Q: Which surface of the bacterial ribonuclease P protein component does this antibody Fv cover?

Target: MFPMVHRLRHEKDVARVLKSKKGAFDSACGIKMTPNGLAISRFSVVVGKKVSKSAVVRNRIRRQYREIIRLRIPLLSTGYDVLFLTAKPALTLDYAQKEAGLLRTLRKAGLLTASHSANPALPKNPVV

Starting antibody: VH: QITLKESGPTLVKPTQTLTLTCTFSGFSLSTPGVGVSWIRQPPGKALEWLASIYWNDHKHNNPSLKSRLTVTKDTSKNQVVLTMTNMDPVDTATYYCARGGQSLYRVWPADVWGQGTLVTVSS VL: DIQMTQSPSSLSTSVGDRVTITCRASQGVYNLLAWYQQKPGKAPKLLIYAASSLQSGVASRFSGSGSGTDFTFTISSLQPEDVATYFCQQLYSYPLTFGQGTKLEIK

Predicted complex (target, then binder):
């Protein structure tokens, strides 16, 4: 589960991100994003019924992507509202495949830089 | 040891453009997460955040001054430059540059400050 | 814009006393708040970040608490060198606004 401060929750904010042209395409889980005027980023993972009619399956996919993102929040660019938009190909991916694909897509979107690795020991202040 | 120093004119006439340079040492803007902010303080008054620029060239300007402010960096020279157009006597203040950062999904507060430079805007 | 309102505007107290300064945000800022000390003629110095975390090299008599809109900065036992103006700053929403300051003096 994302920390409360990083949850993109309100319909108005979600709608604003859906209208954005900024992001990165991916067949399983694409990204849309827009500047939010905040000094933090907020995230939401969307798994619609067209991905699966089973709520159990949708919830599993949603939890998997949220966990991948949660472990990377310390490395992500700040100041964006971000939607992760899943599609049917996500059904056929295991966790490791979802992770690899999402990391590539985060880099394409400019949210995750090549200089931040999967295992950085970041200080509380990045300059310390 | 980390230091920052503000340089530029100390007296500016109304309508002129102010250009201030922050020269720093002991850290680099090529380092992921690192940023530099400009903050000003009119004599005897509160601090006002002006702008921030980060290692990845993300920039943020105070909306109240947005059209007047430009912030740029030259990573190889360890410099950040603030340009502020159409100066007015109300812009008289001490101008600081300070190191900060952005990591752990948030902006970090300024942990090292320059000594500041007083800029007086007067006819 | 998020306004940061400090109380009191000035404070005069004795060496050894407990000092409490409050900062109120016009909107919730979670724990994204810092406290600075500014001595006359000097640049500000960061004391507290993330509402309650003590910056490296800062004396343990300084502390902070709170979240959301209401924050408290405390000096447990005032020392002569603590004469300064204290500012809070929110780091949640641009512009990254400061409080108006609290001037602390010794009787």
């Amino acid at each position: 589960m994302f920390p409360m401060v990083h949850r993109l929750r309100h319909e108005k904010d979600v709608a604003r991100v859906l209208k954005s042209k900024k992001g990165a395409f991916d067949s399983a889980c694409g990204i849309k994003m827009t500047p939010n005027g905040l000094a933090i980023s907020r995230f939401s993972v969307v798994v619609g019924k067209k991905v699966s009619k089973s709520a159990v399956v949708r919830n599993r996919i949603r939890r998997q992507y949220r966990e991948i993102i949660r472990l990377r929040i310390p490395l992500l660019s700040t100041g964006y509202d971000v939607l992760f938009l899943t599609a049917k190909p996500a059904l056929t991916l295991d966790y490791a495949q979802k992770e690899a694909g999402l990391l590539r897509t985060l880099r394409k979107a400019g949210l995750l830089t090549a200089s931040h690795s999967a295992n950085p020991a970041l200080p509380k202040n990045p300059v310390v | 040891q980390i230091t920052l120093k503000e340089s530029g004119p100390t007296l500016v006439k109304p309508t002129q453009t102010l250009t201030l340079t922050c020269t720093f040492s002991g850290f680099s803007l090529s380092t992921p997460g690192v940023g530099v902010s400009w903050i000003r303080q009119p004599p005897g008054k509160a601090l006002e955040w002006l702008a921030s620029i980060y290692w990845n060239d993300h920039k943020h300007n105070n909306p109240s001054l947005k059209s007047r402010l430009t912030v740029t960096k030259d990573t190889s020279k360890n410099q950040v430059v603030l340009t502020m157009t159409n100066m007015d006597p109300v812009d008289t203040a001490t101008y600081y540059c300070a190191r900060g950062g952005q990591s752990l999904y948030r902006v970090w507060p300024a942990d090292v400050w320059g000594q500041g430079t007083l800029v007086t805007v007067s006819s | 814009d998020i306004q940061m309102t400090q109380s009191p505007s000035s404070l005069s107290t004795s060496v050894g006393d407990r000092v409490t300064i409050t900062c109120r945000a016009s909107q919730g800022v979670y724990n994204l708040l810092a406290w600075y000390q500014q001595k006359p003629g000097k640049a500000p110095k960061l004391l507290i970040y993330a509402a309650s975390s003590l910056q490296s090299g800062v004396a343990s008599r300084f502390s902070g608490s709170g979240s959301g809109t209401d924050f408290t900065f405390t000096i447990s036992s005032l020392q002569p060198e603590d004469v300064a103006t204290y500012f809070c700053q929110q780091l949640y929403s641009y512009p990254l606004t400061f409080g108006q300051g609290t001037k602390l003096e010794i009787k």

A: Mostly loops: the target's N-terminal stretch, Gly37 to Ile40, the region from Ile73 to Thr78, and the C-terminal tail. Numbering is sequential along each chain. All structures and binding changes here are computed, not measured.

Q: Do isoleucine in place of heavy-chain Arg106 and serine in place of light-chain Tyr30 undermine the starting design?

A: Yes, predicted binding worsens. The arginine only grazes target Ala39, Ile40 and Thr78, while the tyrosine rests against target Met4 and Val5. The variant cannot be placed reliably, so the cause is unclear, and the start remains the working design.

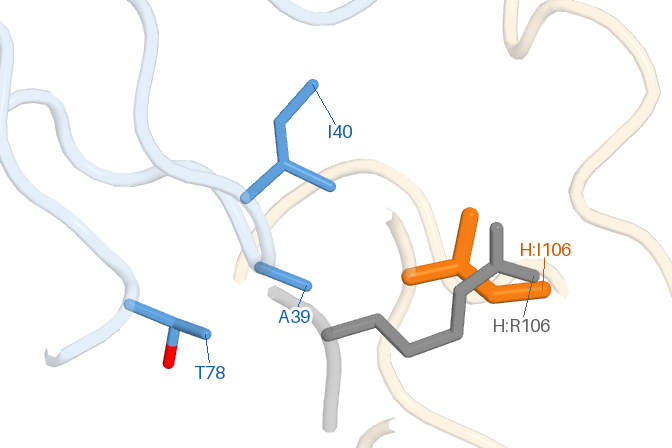
Isoleucine (orange, new) in place of heavy-chain Arg106 (gray, old), with target Ala39, Ile40 and Thr78 (blue). Each close-up shows one of several predicted models, with close polar atoms joined by dashes; the text goes by what most predictions agree on, which may be fewer bonds.

Q: Suppose serine stands in place of heavy-chain Gln102 and tyrosine in place of light-chain Ser93. Is the binder poorer?

A: Yes, it is predicted to be poorer, and its position is uncertain. The glutamine hydrogen-bonds to target Thr78, which a shorter serine may not reach. The bulky tyrosine might also crowd target Gly37 to Ala39.

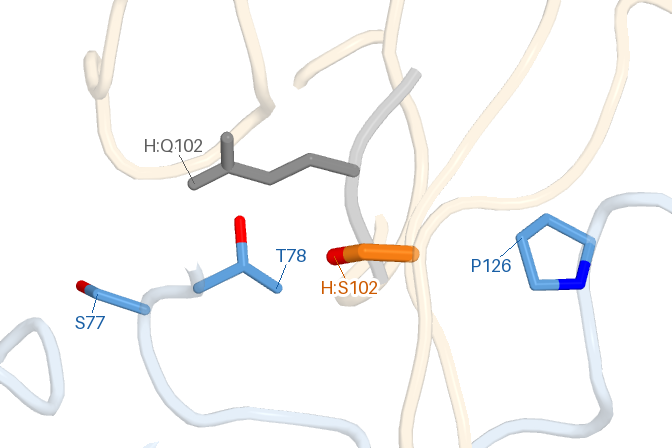
Serine in place of heavy-chain Gln102, with target Ser77, Thr78 and Pro126.

Q: Do isoleucine in place of heavy-chain Tyr105 and valine in place of heavy-chain Arg106 weaken binding?

A: Yes, in the prediction. The ring lying against target His6 and Ile73 is gone, but with paired replacements and no trustworthy structure, neither can be singled out.

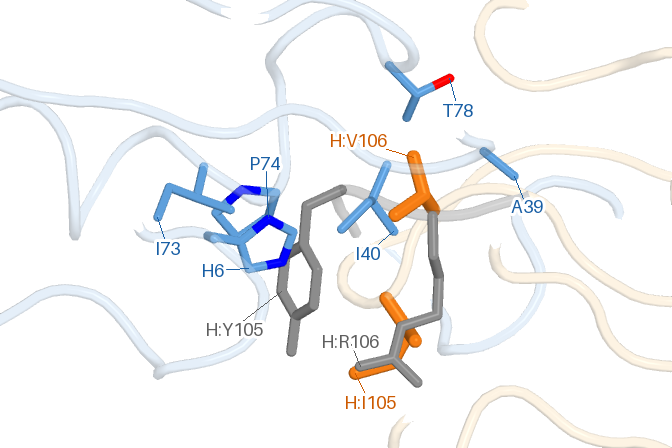
Isoleucine and valine in place of heavy-chain Tyr105 and Arg106, overlaid on the earlier pose, with target His6, Ala39 and Ile73.

Q: True or false: leucine in place of heavy-chain Val107, with asparagine in place of heavy-chain Asp111, loosens binding.

A: False; computed binding is roughly equal, and neither is kept. Leucine still touches target Ala39, though without valine's backbone hydrogen bond. Asparagine, like aspartate, only skims the target's tail.

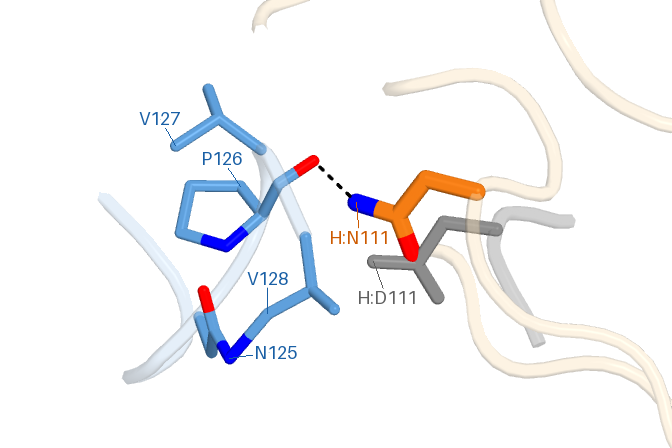
Asparagine in place of heavy-chain Asp111, with target Asn125, Val127 and Val128.

Q: I need a binder at least as good as the working design. Does isoleucine in place of heavy-chain Val107 clear that bar?

A: Yes, it is a predicted match, though valine stays. Isoleucine also meets target Ala39 without the backbone bond, while heavy-chain Tyr105 picks up target Pro3. A larger side chain seems to add little here.

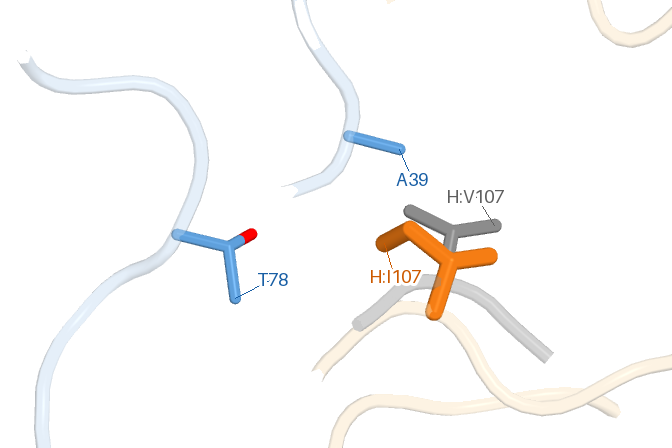
Isoleucine in place of heavy-chain Val107, with target Ala39 and Thr78.

Q: Does phenylalanine in place of heavy-chain Gly101 undermine what the working design does well?

A: No, it is predicted to build on it, and is carried forward. Glycine hardly reaches target Pro126, whereas the new ring settles against target Pro123. Aromatic faces pair well with proline rings, which probably explains the gain.

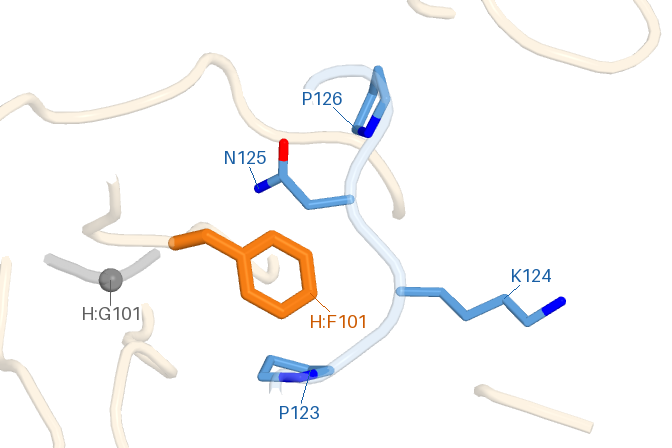
Phenylalanine in place of heavy-chain Gly101, with target Pro123 through Pro126.

Q: Suppose the heavy chain has glutamine in place of His58 and tryptophan in place of Tyr105. Is the binder poorer?

A: No, it is predicted to be far better, and both join the working design. Histidine leans on target Tyr80; glutamine instead hydrogen-bonds to the backbone of target Thr78.

Just before this replacement, the tyrosine sits among target His6, Phe43, Ile73 and Leu76, its backbone bonded to target Ser41. Tryptophan keeps that bond, spreads against target Phe2, Ile69 and Arg70, and hydrogen-bonds to the target backbone at Ile73 rather than Ile69. The larger ring plausibly fills this mostly hydrophobic pocket better, although the glutamine may share the credit.

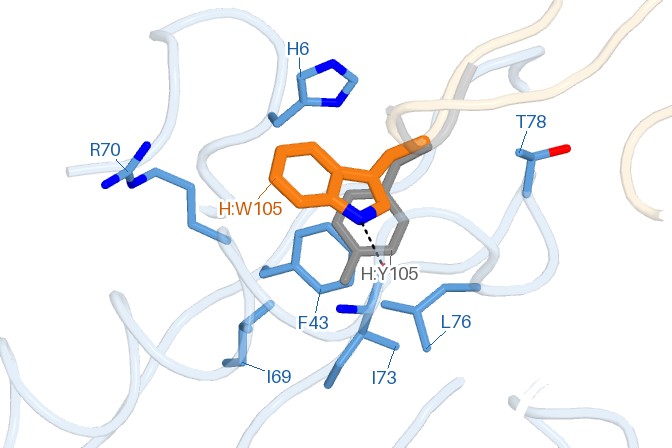
Tryptophan in place of heavy-chain Tyr105, with target His6, Phe43, Ile69, Arg70 and Ile73.

Q: Does phenylalanine in place of light-chain Tyr49 make a weaker binder?

A: No, modelled binding is about unchanged, and tyrosine stays. This framework position trades a hydrogen bond to target Asn125 and contact with target Val127 for contact with target Lys124. The hydroxyl appears dispensable.

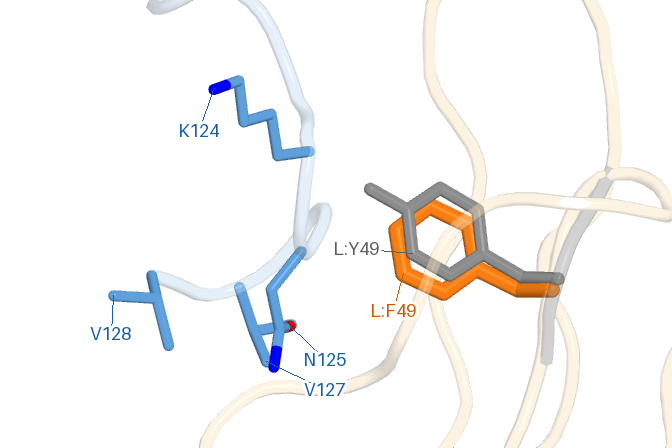
Phenylalanine in place of light-chain Tyr49, with target Lys124, Asn125 and Val127.

Q: True or false: isoleucine in place of heavy-chain Val107, with leucine in place of heavy-chain Trp108, loosens binding.

A: True, as predicted, so the variant is dropped. Isoleucine preserves valine's contacts with target Ala39, but leucine loses tryptophan's hold on target Pro126 and Val127. That loss may outweigh new hydrogen bonds elsewhere to target His6.

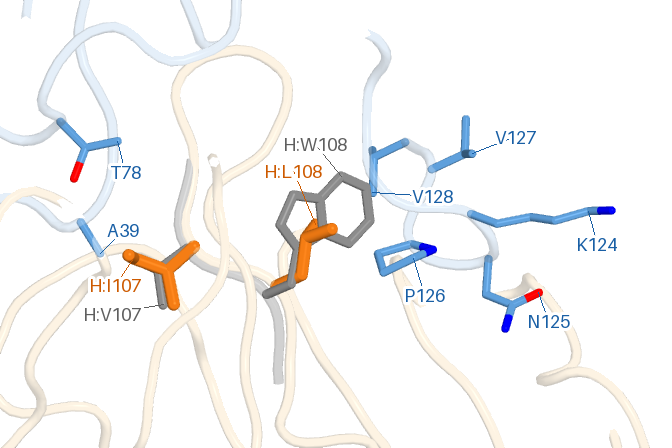
Isoleucine and leucine in place of heavy-chain Val107 and Trp108, with target Ala39, Pro126 and Val127.

Q: Does leucine in place of both heavy-chain Trp108 and light-chain Tyr94 at least match the working design?

A: Yes, it is predicted to surpass it, and both are kept. This time the heavy-chain leucine reaches target Val127. The light-chain leucine retains tyrosine's backbone bond to target Gly37 and contact with target Leu38 and Ala39, and also nestles against that glycine. Elsewhere, heavy-chain His60 gains a hydrogen bond to target Thr78, and heavy-chain Leu104 one to target His6. Since heavy-chain Leu108 also appears in a losing variant, its value probably depends on its partners.

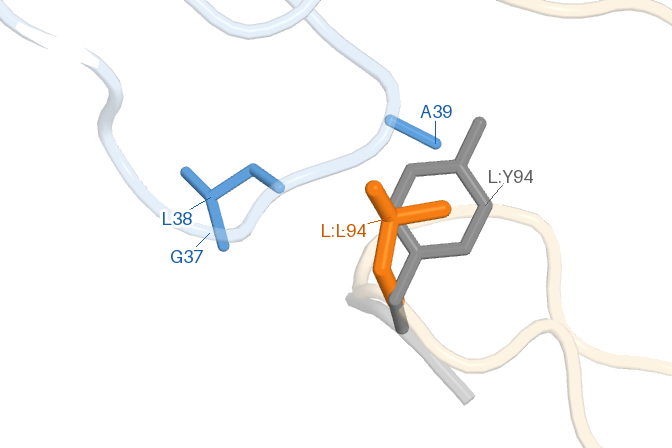
Leucine in place of light-chain Tyr94, with target Gly37, Leu38 and Ala39.

Q: Does leucine in place of light-chain Gln55 undermine the working design?

A: No, it keeps pace in the prediction, but is not adopted. Glutamine brushes target Val127, while leucine lies against target Val127 and Val128. The contacts do not explain why this hydrophobic match brings no gain.

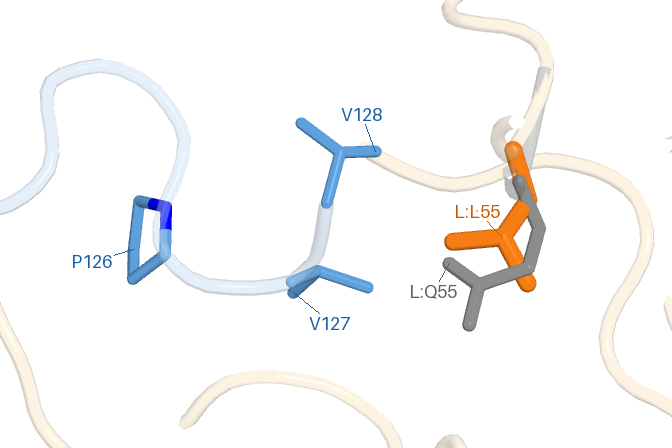
Leucine in place of light-chain Gln55, with target Pro126, Val127 and Val128.

Q: Suppose the heavy chain has glycine in place of Phe101 and phenylalanine in place of Trp105. Is the binder poorer?

A: Yes, far poorer by prediction. Glycine gives up target Pro123. Phenylalanine stays in the pocket but loses target Phe2, Ile69, Arg70 and Pro74, and has no ring NH to bond to target Ile73. Both replacements probably contribute.

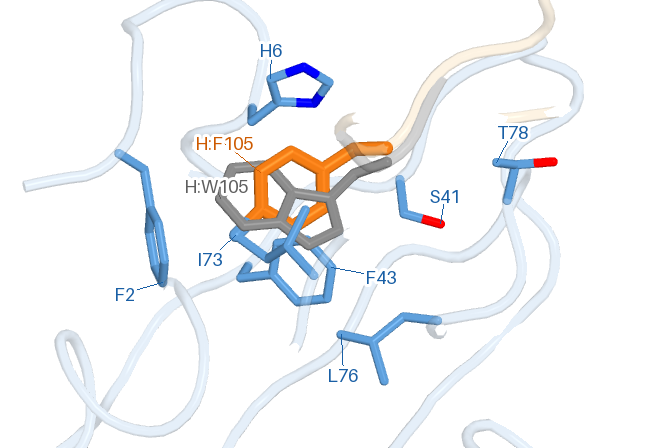
Phenylalanine in place of heavy-chain Trp105, with target Phe2, His6, Phe43 and Ile73.

Q: Does tryptophan in place of light-chain Leu96 weaken binding?

A: Yes, computed binding is far weaker. Tryptophan presses against target Ala39, which leucine scarcely meets, and the antibody shifts. Heavy-chain Leu104 and Trp105 lose their backbone bonds to target Pro74 and Ser41, respectively. The added bulk seems to pry their loop, CDR-H3, from its seat.

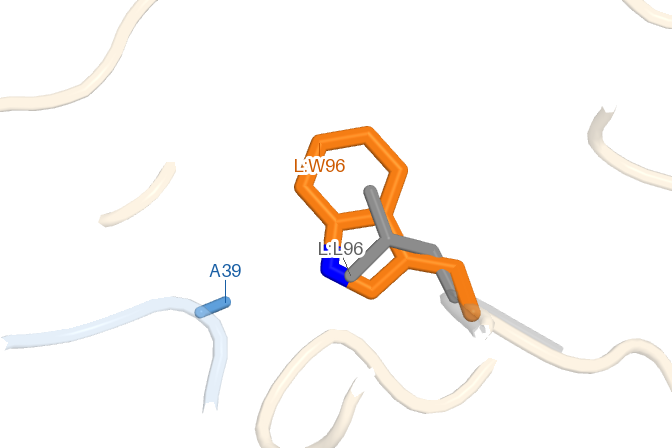
Tryptophan in place of light-chain Leu96, with target Ala39.

Q: True or false: isoleucine in place of heavy-chain Gly100, with leucine in place of light-chain Tyr49, loosens binding.

A: True; the variant is expected to bind less tightly. Neither glycine nor isoleucine holds the target steadily, and leucine loses tyrosine's contact with target Pro126, Val127 and Val128. Given the earlier tolerance of phenylalanine, the tail may need a ring here, though the isoleucine could also hurt.

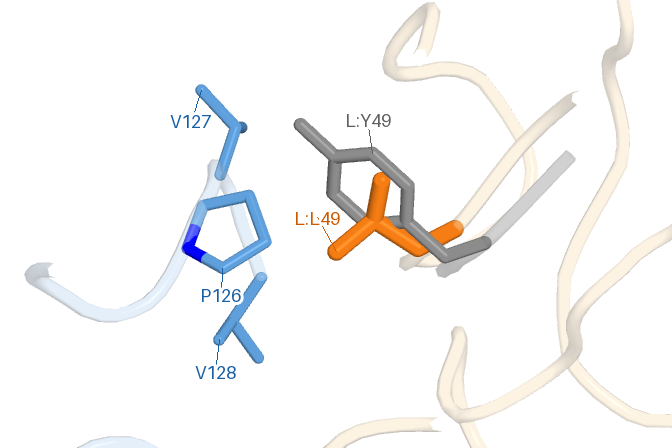
Leucine in place of light-chain Tyr49, with target Pro126, Val127 and Val128.

Q: Is a variant with glycine in place of heavy-chain Phe101 and aspartate in place of heavy-chain Leu104 at least as good as the working design?

A: No, its predicted binding falls short. Contact with target Pro123 disappears again. Aspartate lacks leucine's contact with target Val128 and its backbone's bonds to target His6 and Pro74, and neighbouring heavy-chain Trp105 loses part of its pocket. A charge may suit these largely nonpolar surroundings poorly, but its effect is not isolated.

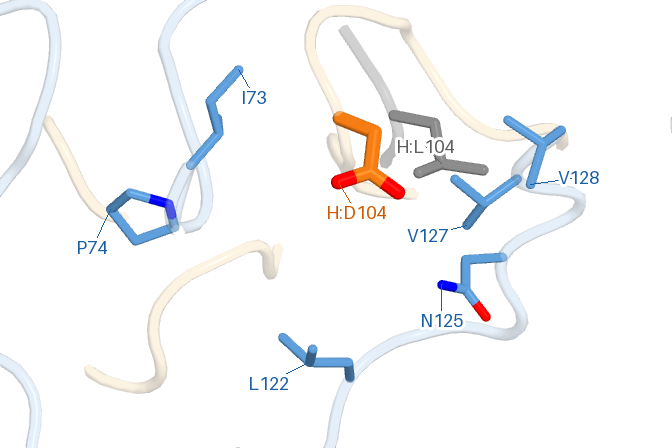
Aspartate in place of heavy-chain Leu104, with target Ile73, Pro74 and Val128.

Q: Do leucine in place of heavy-chain Gly100 and phenylalanine in place of light-chain Tyr30 undermine the working design?

A: Yes, severely, in the model. Phenylalanine keeps target Val5 and adds target Met4, while leucine finds no stable partner. The antibody moves, separating heavy-chain Phe101 from target Pro123 and breaking the bond between heavy-chain Gln102 and target Thr78. The loop may need glycine's small size or flexibility, though neither replacement is seen alone.

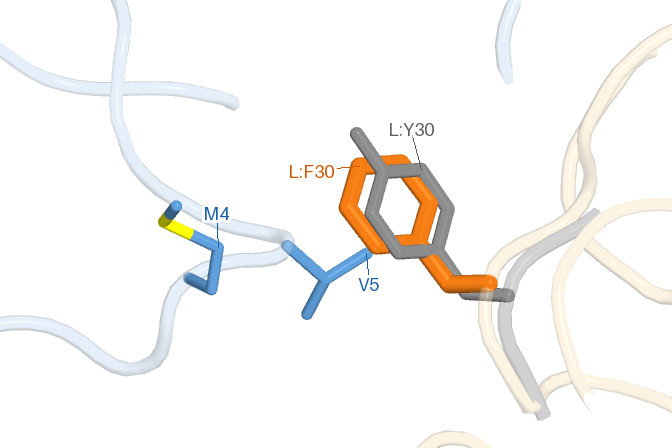
Phenylalanine in place of light-chain Tyr30, with target Met4 and Val5.

Q: Suppose the heavy chain has glycine in place of Phe101 and isoleucine in place of Trp105. Is the binder poorer?

A: Yes, predicted binding is much poorer. Glycine again leaves target Pro123. Isoleucine keeps the backbone bond to target Ser41 but loses the bond to target Ile73 and contact with target Phe2, Ile69, Arg70 and Pro74. It probably underfills the pocket, compounding the loss of the other ring.

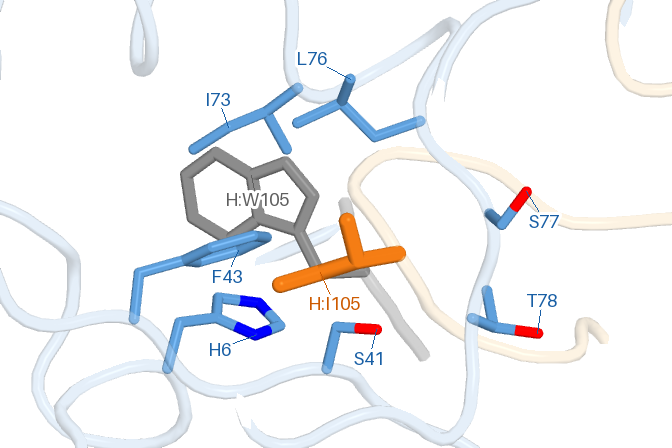
Isoleucine in place of heavy-chain Trp105, with target His6, Ser41, Phe43 and Ile73.

Q: Which design comes out best overall?

A: The one carrying heavy-chain Gln58, Phe101, Trp105 and Leu108 with light-chain Leu94. It is predicted to bind far better than the start, and its interface is modelled with confidence.

Its sequence: VH: QITLKESGPTLVKPTQTLTLTCTFSGFSLSTPGVGVSWIRQPPGKALEWLASIYWNDQKHNNPSLKSRLTVTKDTSKNQVVLTMTNMDPVDTATYYCARGFQSLWRVLPADVWGQGTLVTVSS VL: DIQMTQSPSSLSTSVGDRVTITCRASQGVYNLLAWYQQKPGKAPKLLIYAASSLQSGVASRFSGSGSGTDFTFTISSLQPEDVATYFCQQLYSLPLTFGQGTKLEIK

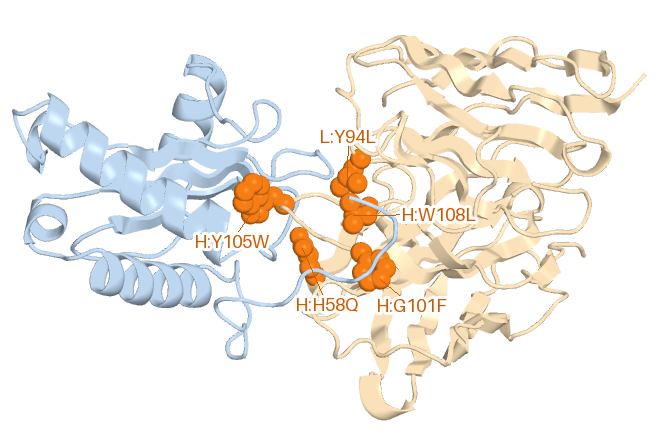
The final complex, with the target pale blue, the antibody pale orange and the changed side chains as orange spheres.

Q: What does this target want from a binder?

A: The predictions favor a CDR-H3 anchored by rings: heavy-chain Trp105 in the pocket around target Phe43, and heavy-chain Phe101 against target Pro123, the only gain traced to a single replacement. They favor nonpolar heavy-chain Leu104 and Val107 and light-chain Leu94, which, like light-chain Tyr92, pair their backbones with the target's loops. Polar heavy-chain Gln58, His60 and Gln102 supply hydrogen bonds around target Thr78, while an aromatic at light-chain position 49 and a hydrophobic residue at heavy-chain position 108 cover the tail.

They disfavor bulk at light-chain position 96. On the less certain evidence of paired replacements, they also disfavor shrinking heavy-chain Trp105 or Gln102, putting aspartate at heavy-chain position 104, enlarging heavy-chain Gly100, and exchanging heavy-chain Arg106 for a branched hydrophobic residue. A new local contact appears to be worth little if it unseats CDR-H3.